Engineer: The target is a winged helix-turn-helix domain-containing protein from Microbacterium.

Target sequence: MPVYAVPSLSPEVERAINVLGANAARLAVLGFIARHPGSLVSEIAEGTGLAVGTVKIHVSALTALEVLDPDPAVSVPYADRRGRHTRYTARVDALTAHYRDLGKLLGLTK

Starting minibinder: SSELIGRYDREVRRLVAGMSPSLSAEEKRAALLRAADASLKELAKTNFTQRDFDALLNIFLEGARRVAEGDPALAHLEDDVAEIFDTFWEKLNQ

Co-folded model of the target and the binder:
């Protein structure tokens, strides 16, 4: 028995919602990084007013959604990082694609 | 490390499902955070990556959501989990 009905959206639109429409905190984090490439978690927290833990949750999710480029890469073993803190840069091409997918849903683009 | 992450996923789900309804909010919080700390200490013994760390974080965030479901006393449990993980990571980076 379904608890409630959920509309069926394309996978592309659902992914775009997870990037751009999930919540205000995630969008604030993403927007800060887009304006400040190579930002540290501490810099993002200071700039957004969010707690460091909250920022960490969102950069982890956005990295998994492949819209951030962490430096060093997430595949680098801890031992090989040489004490560097991760810096995040937004993938503008990925963000543009997600924005376009939402625009298509809303009839704003072809 | 994917095998290790899969084991933690099962262990966290078992921990959450096994929590007595009679536990106080603080007892539930302490149990989850102790498990997080223990799992991080085990992860640190491996050649782990940020990918492994983030996967473990997600497992505990999902656990926190289930533990806190419908309980205002646990509304900040996800934040507590995130803080434990961030503190651990930052100590390792120093």

Analyst: All structures here are modelled, so every effect on binding is a prediction rather than a measurement.

Engineer: The first mutant is F48P, in a binder loop. F48 lies against target Y78 and shares a backbone hydrogen bond with it. What happens?

Analyst: It is predicted to stabilize the complex and becomes the working design. P48 keeps the backbone bond, and binder N47 gains hydrogen bonds to the backbone of target Y78 and A79. Proline probably stiffens the loop in a useful shape.

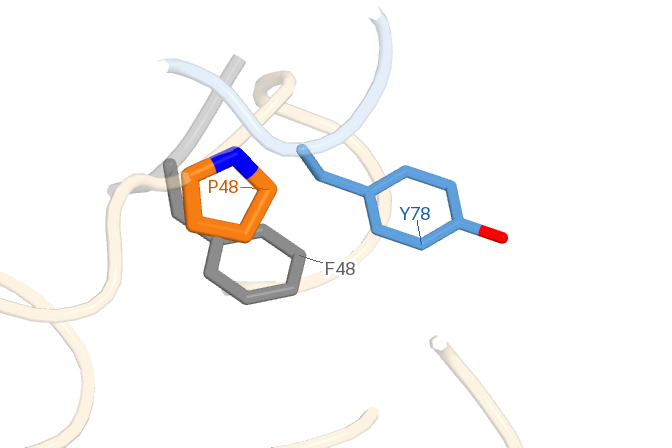
F48P beside target Y78, with the old side chain gray, the new one orange and target residues blue. Dashes in these pictures mark polar contacts in a single prediction; the text goes by what most predictions agree on, which may be fewer bonds.

Engineer: What about L57I+Q94H? L57, in binder helix 3, grazes target K56 and S60, while the terminal Q94 brushes target Y78.

Analyst: The pair is predicted to destabilize the complex and is dropped. I57 has no lasting contact, H94 only skims target R82 and G83, and binder N47 loses its hydrogen bonds. Isoleucine may suit the helix less well, but neither replacement is isolated.

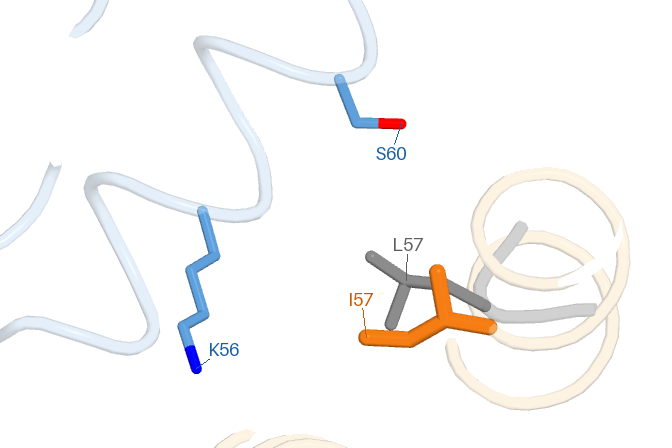
L57I with target K56 and S60.

Engineer: N93F changes a helix 4 residue that rests against target G83. How does it fare?

Analyst: Predicted stability is essentially unchanged, so N93 stays. The ring reaches target Y78, R81, G83, R84 and H85, but touching more of this largely polar patch apparently adds little.

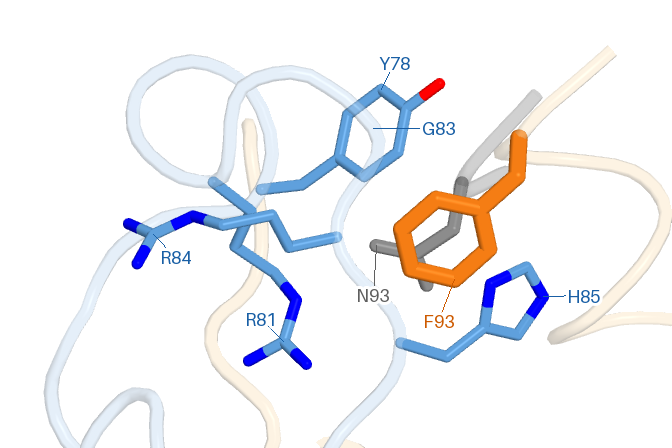
N93F with target Y78, R81, G83, R84 and H85.

Engineer: Also in helix 4, A82 sits against target G53 and I57. What does A82K do?

Analyst: This mutant is predicted to destabilize the complex and is set aside. Lysine touches the same residues, while binder Q50 and D86 lose nonpolar contacts with target T86 and V52, respectively. A long, charged chain probably fits poorly so close to the target helix.

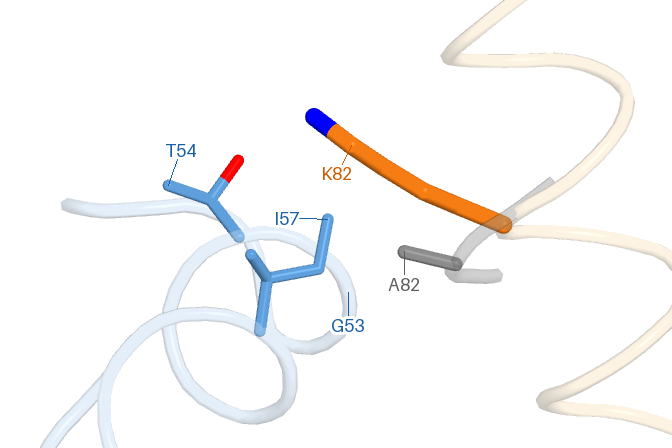
A82K with target G53, T54 and I57.

Engineer: And L61K, where the helix 3 leucine meets target I57?

Analyst: It is predicted to destabilize the complex severely, so leucine remains. K61 still reaches target I57, but binder A82 no longer does. The likely cost is placing a charge against a hydrophobic side chain.

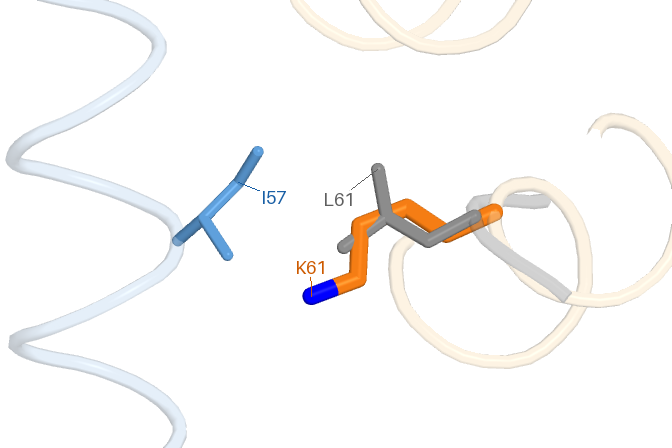
L61K with target I57.

Engineer: Next is T49I+L61M. Binder loop residue T49 hydrogen-bonds to the backbone of target V74 and lies along S75, V76 and P77. L61 touches target I57.

Analyst: Together they are predicted to destabilize the complex greatly, and neither is kept. The mutant has no reliable placement on the target, so its contacts cannot be read. Losing threonine's hydroxyl could matter, though methionine may contribute too.

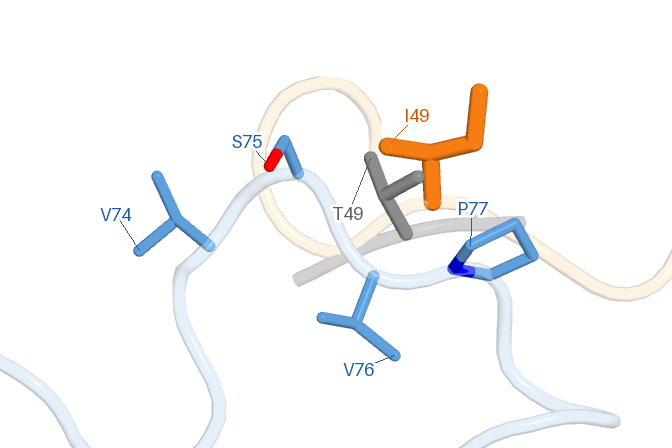
T49I laid onto the earlier design's pose, with target V74, S75, V76 and P77.

Engineer: R51, early in helix 3, shares a backbone hydrogen bond with target V74 and contacts both V74 and S75. What about R51V?

Analyst: Valine is predicted to destabilize the complex sharply and is rejected. It still touches target V74, but the backbone bond and the S75 contact disappear. Branching close to the main chain may distort the geometry that bond needs.

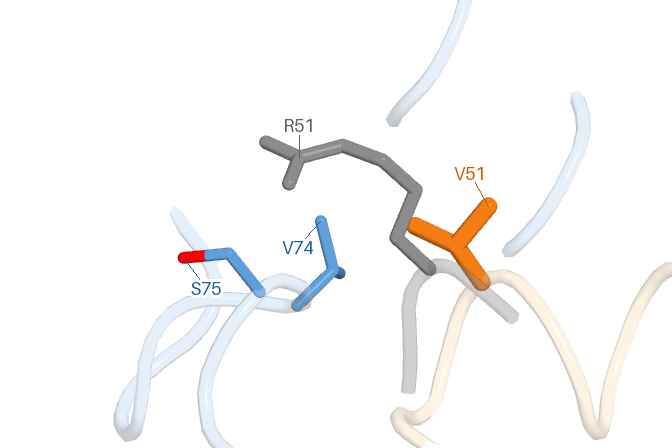
R51V with target V74 and S75.

Engineer: Its neighbor Q50 bonds backbone to backbone with target V74, touches V74 and T86, and hydrogen-bonds to T86 and Y88. How does Q50W do?

Analyst: It is predicted to destabilize the complex heavily, so glutamine stays. The binder shifts, and W50 lands against target S60, A61 and A64 with none of those bonds. The large ring probably cannot occupy glutamine's polar site.

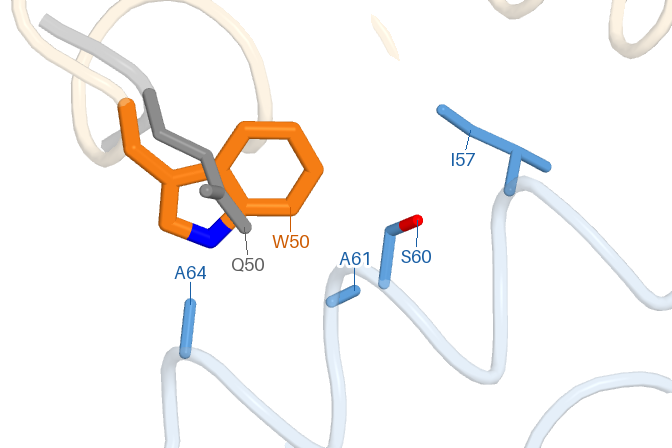
Q50W with target I57, S60, A61 and A64, the old binder laid onto the new pose.

Engineer: What does T49M do at the threonine that bonds to target V74 and lines S75 through P77?

Analyst: This single replacement is predicted to destabilize the complex drastically and is discarded. The binding position again becomes uncertain. Both methionine and isoleucine lack a hydroxyl, which suggests that a small polar side chain helps seat this loop.

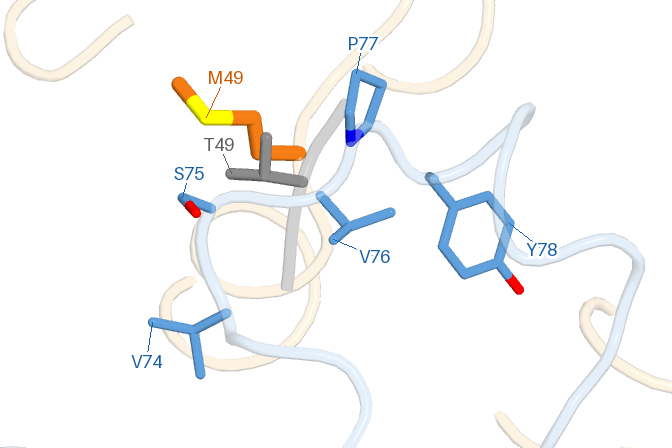
T49M with target V74, S75, V76, P77 and Y78.

Engineer: Binder E78, in helix 4, makes only glancing contact with target I57. What is the result of E78N?

Analyst: Asparagine is predicted to destabilize the complex, so E78 remains. N78 has no persistent target contact, and such a small difference does not explain the outcome. Glutamate's charge or its greater preference for helices might matter.

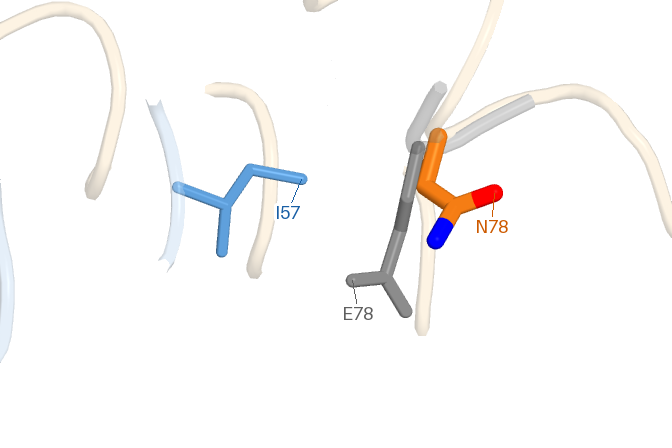
E78N with target I57.

Engineer: And E78W+N93Y, replacing that same glutamate and the asparagine beside target G83?

Analyst: The combination is predicted to destabilize the complex and is not adopted. W78 covers target G53 and I57, and Y93 meets target Y78. However, binder N47 loses its hydrogen bonds and binder A82 leaves target G53. The rings may disturb the fit, though their effects cannot be separated.

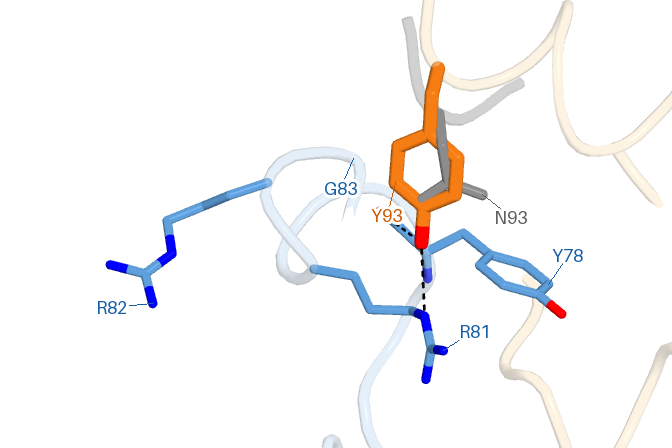
N93Y with target Y78, R81, R82 and G83, the old binder laid onto the new pose.

Engineer: Binder loop residue N47 hydrogen-bonds to the backbone of target Y78 and A79. What happens with N47M?

Analyst: The prediction is that it destabilizes the complex, so asparagine is retained. Methionine merely leans on target A79. An exposed backbone probably suits a polar amide better than a greasy chain.

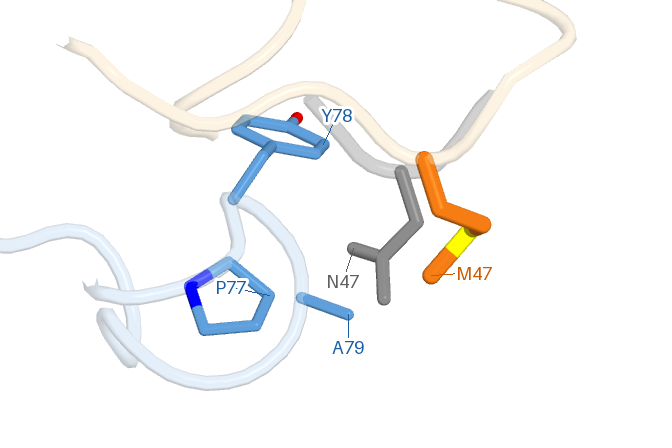
N47M with target P77, Y78 and A79.

Engineer: F53, in binder helix 3, has no consistent contact with the target. How does F53E fare?

Analyst: It is predicted to stabilize the complex and joins F48P in the working design. E53 forms a salt bridge with target K56 and a hydrogen bond to target Y78, which likely outweigh the loss of binder N47's bonds. Binder D86 also pairs with K56, but it does so in several unfavorable mutants too.

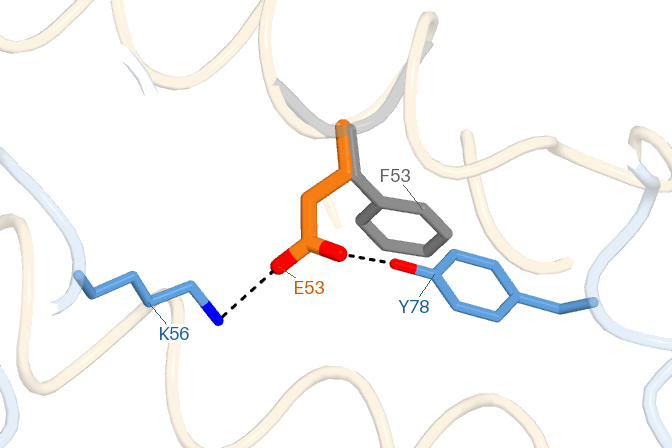
F53E with target K56 and Y78.

Engineer: Now L57Y+F85M. L57 lightly touches target K56 and S60, and F85, in helix 4, lies against K56.

Analyst: The complex is predicted to be about as stable as before, and the pair is left out. Y57 settles against target G53 and K56, while M85 loses regular contact. A gain at one position may offset a loss at the other.

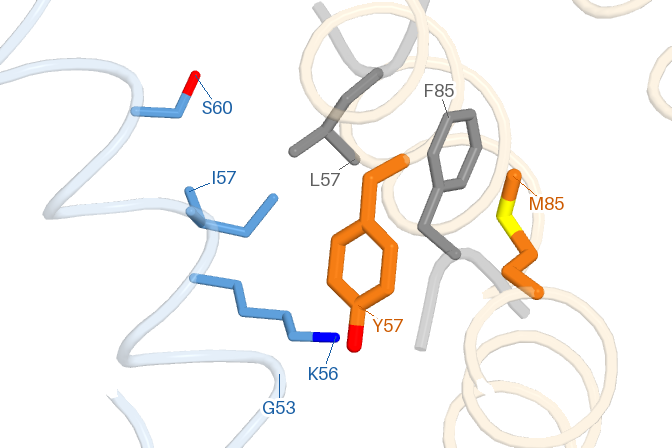
L57Y+F85M with target G53, K56, I57 and S60.

Engineer: D54, in helix 3, just reaches target S60 and V74. What about D54N?

Analyst: Removing that charge is predicted to destabilize the complex, so aspartate stays. N54 makes the same faint contacts, but binder D86 loses its salt bridge to target K56, and binder F88 leaves target Y78. Negative charge may help near that lysine, although the local contacts give no clear reason.

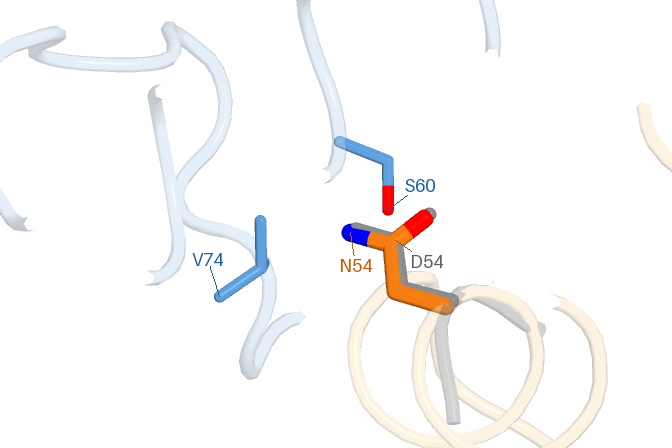
D54N with target S60 and V74.

Engineer: What about R51K+D79E? R51 has its backbone bond to target V74 and touches V74 and S75. D79, in helix 4, hydrogen-bonds to target T54.

Analyst: No real change in stability is predicted, and the working design stands. Both hydrogen bonds survive, with only the S75 contact lost. Unlike valine, lysine resembles arginine in length and charge, which may preserve the backbone geometry.

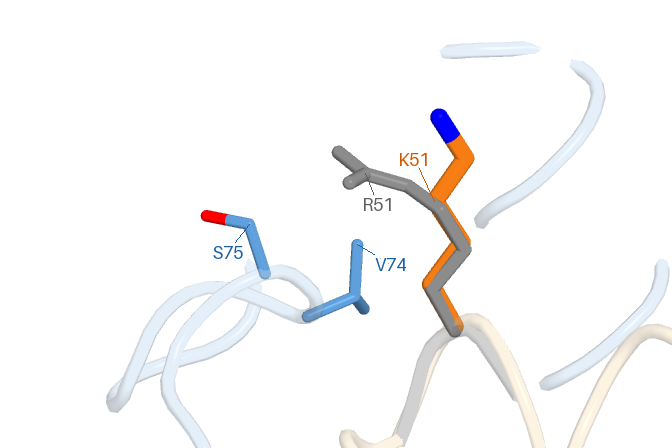
R51K with target V74 and S75.

Engineer: And D79E+A82G? D79 bonds to target T54, and A82 rests on target G53 and I57.

Analyst: These replacements are predicted to stabilize the complex, and both enter the working design. E79 trades the T54 bond for contact with target A51, and G82 only skims target G53, K56 and I57. Binder E83 now hydrogen-bonds to the backbone of G53, while binder D86 loses its salt bridge. Removing a methyl may let the helices nest differently, but A82G is never seen alone, so the credit belongs to the pair.

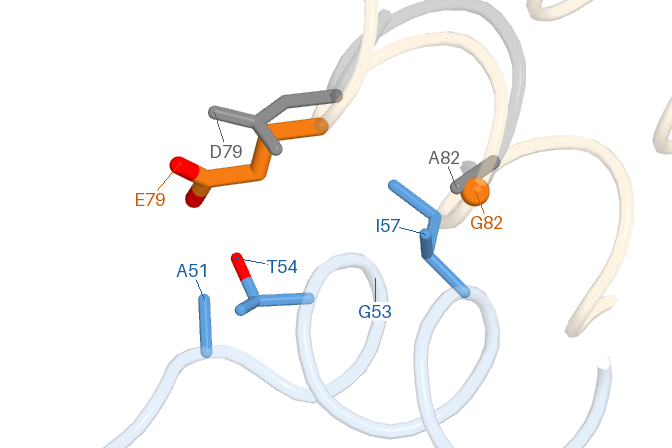
D79E+A82G with target A51, G53, T54 and I57.

Engineer: What does Q50Y+E83A do? Q50 bonds to target V74, T86 and Y88 and touches target Y78. E83, in helix 4, lies against target G53 and bonds to its backbone.

Analyst: It is predicted to destabilize the complex profoundly and is not carried forward. No dependable binding arrangement emerges. Q50W makes an aromatic ring at position 50 a plausible cause, but losing E83's bond could also contribute.

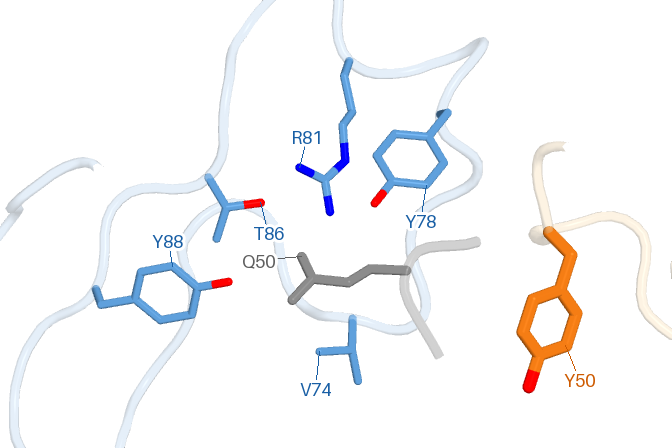
Q50Y laid onto the earlier design's pose, with target V74, Y78, R81, T86 and Y88.

Engineer: Which design is best overall?

Analyst: The one carrying F48P+F53E+D79E+A82G. It is predicted to form a far more stable complex than the starting design, with a confidently modelled interface.

Final sequence: SSELIGRYDREVRRLVAGMSPSLSAEEKRAALLRAADASLKELAKTNPTQRDEDALLNIFLEGARRVAEGDPALAHLEEDVGEIFDTFWEKLNQ

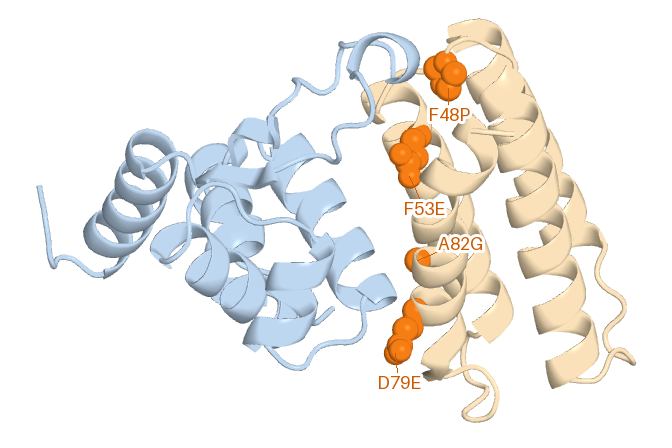
The whole final complex, with the target pale blue, the binder pale orange and side chains that differ from the start as orange spheres.

Engineer: So what does this target want from a binder?

Analyst: The predictions favor a precise fit between binder positions 48 to 51 and target V74 through Y78. That means proline at 48, threonine at 49, glutamine at 50 to bond with target T86 and Y88, and arginine, or perhaps lysine, at 51.

Along the target helix, they favor glutamate at binder 53 for target K56, aspartate at 54 near target S60, and leucine at 61 against target I57. Glutamate at binder 79 paired with glycine at 82 is also favored, with binder E83 bonding to target G53. Binder F88, W89 and L92 surround target Y78 with hydrophobic side chains, though none is varied here.

The predictions argue against larger nonpolar residues at binder 47 and 49, aromatic rings at 50, valine at 51, lysine at 61 or 82, and neutralizing the acids at 54 or 78. Extra contacts from a bulky ring do not by themselves bring a predicted gain.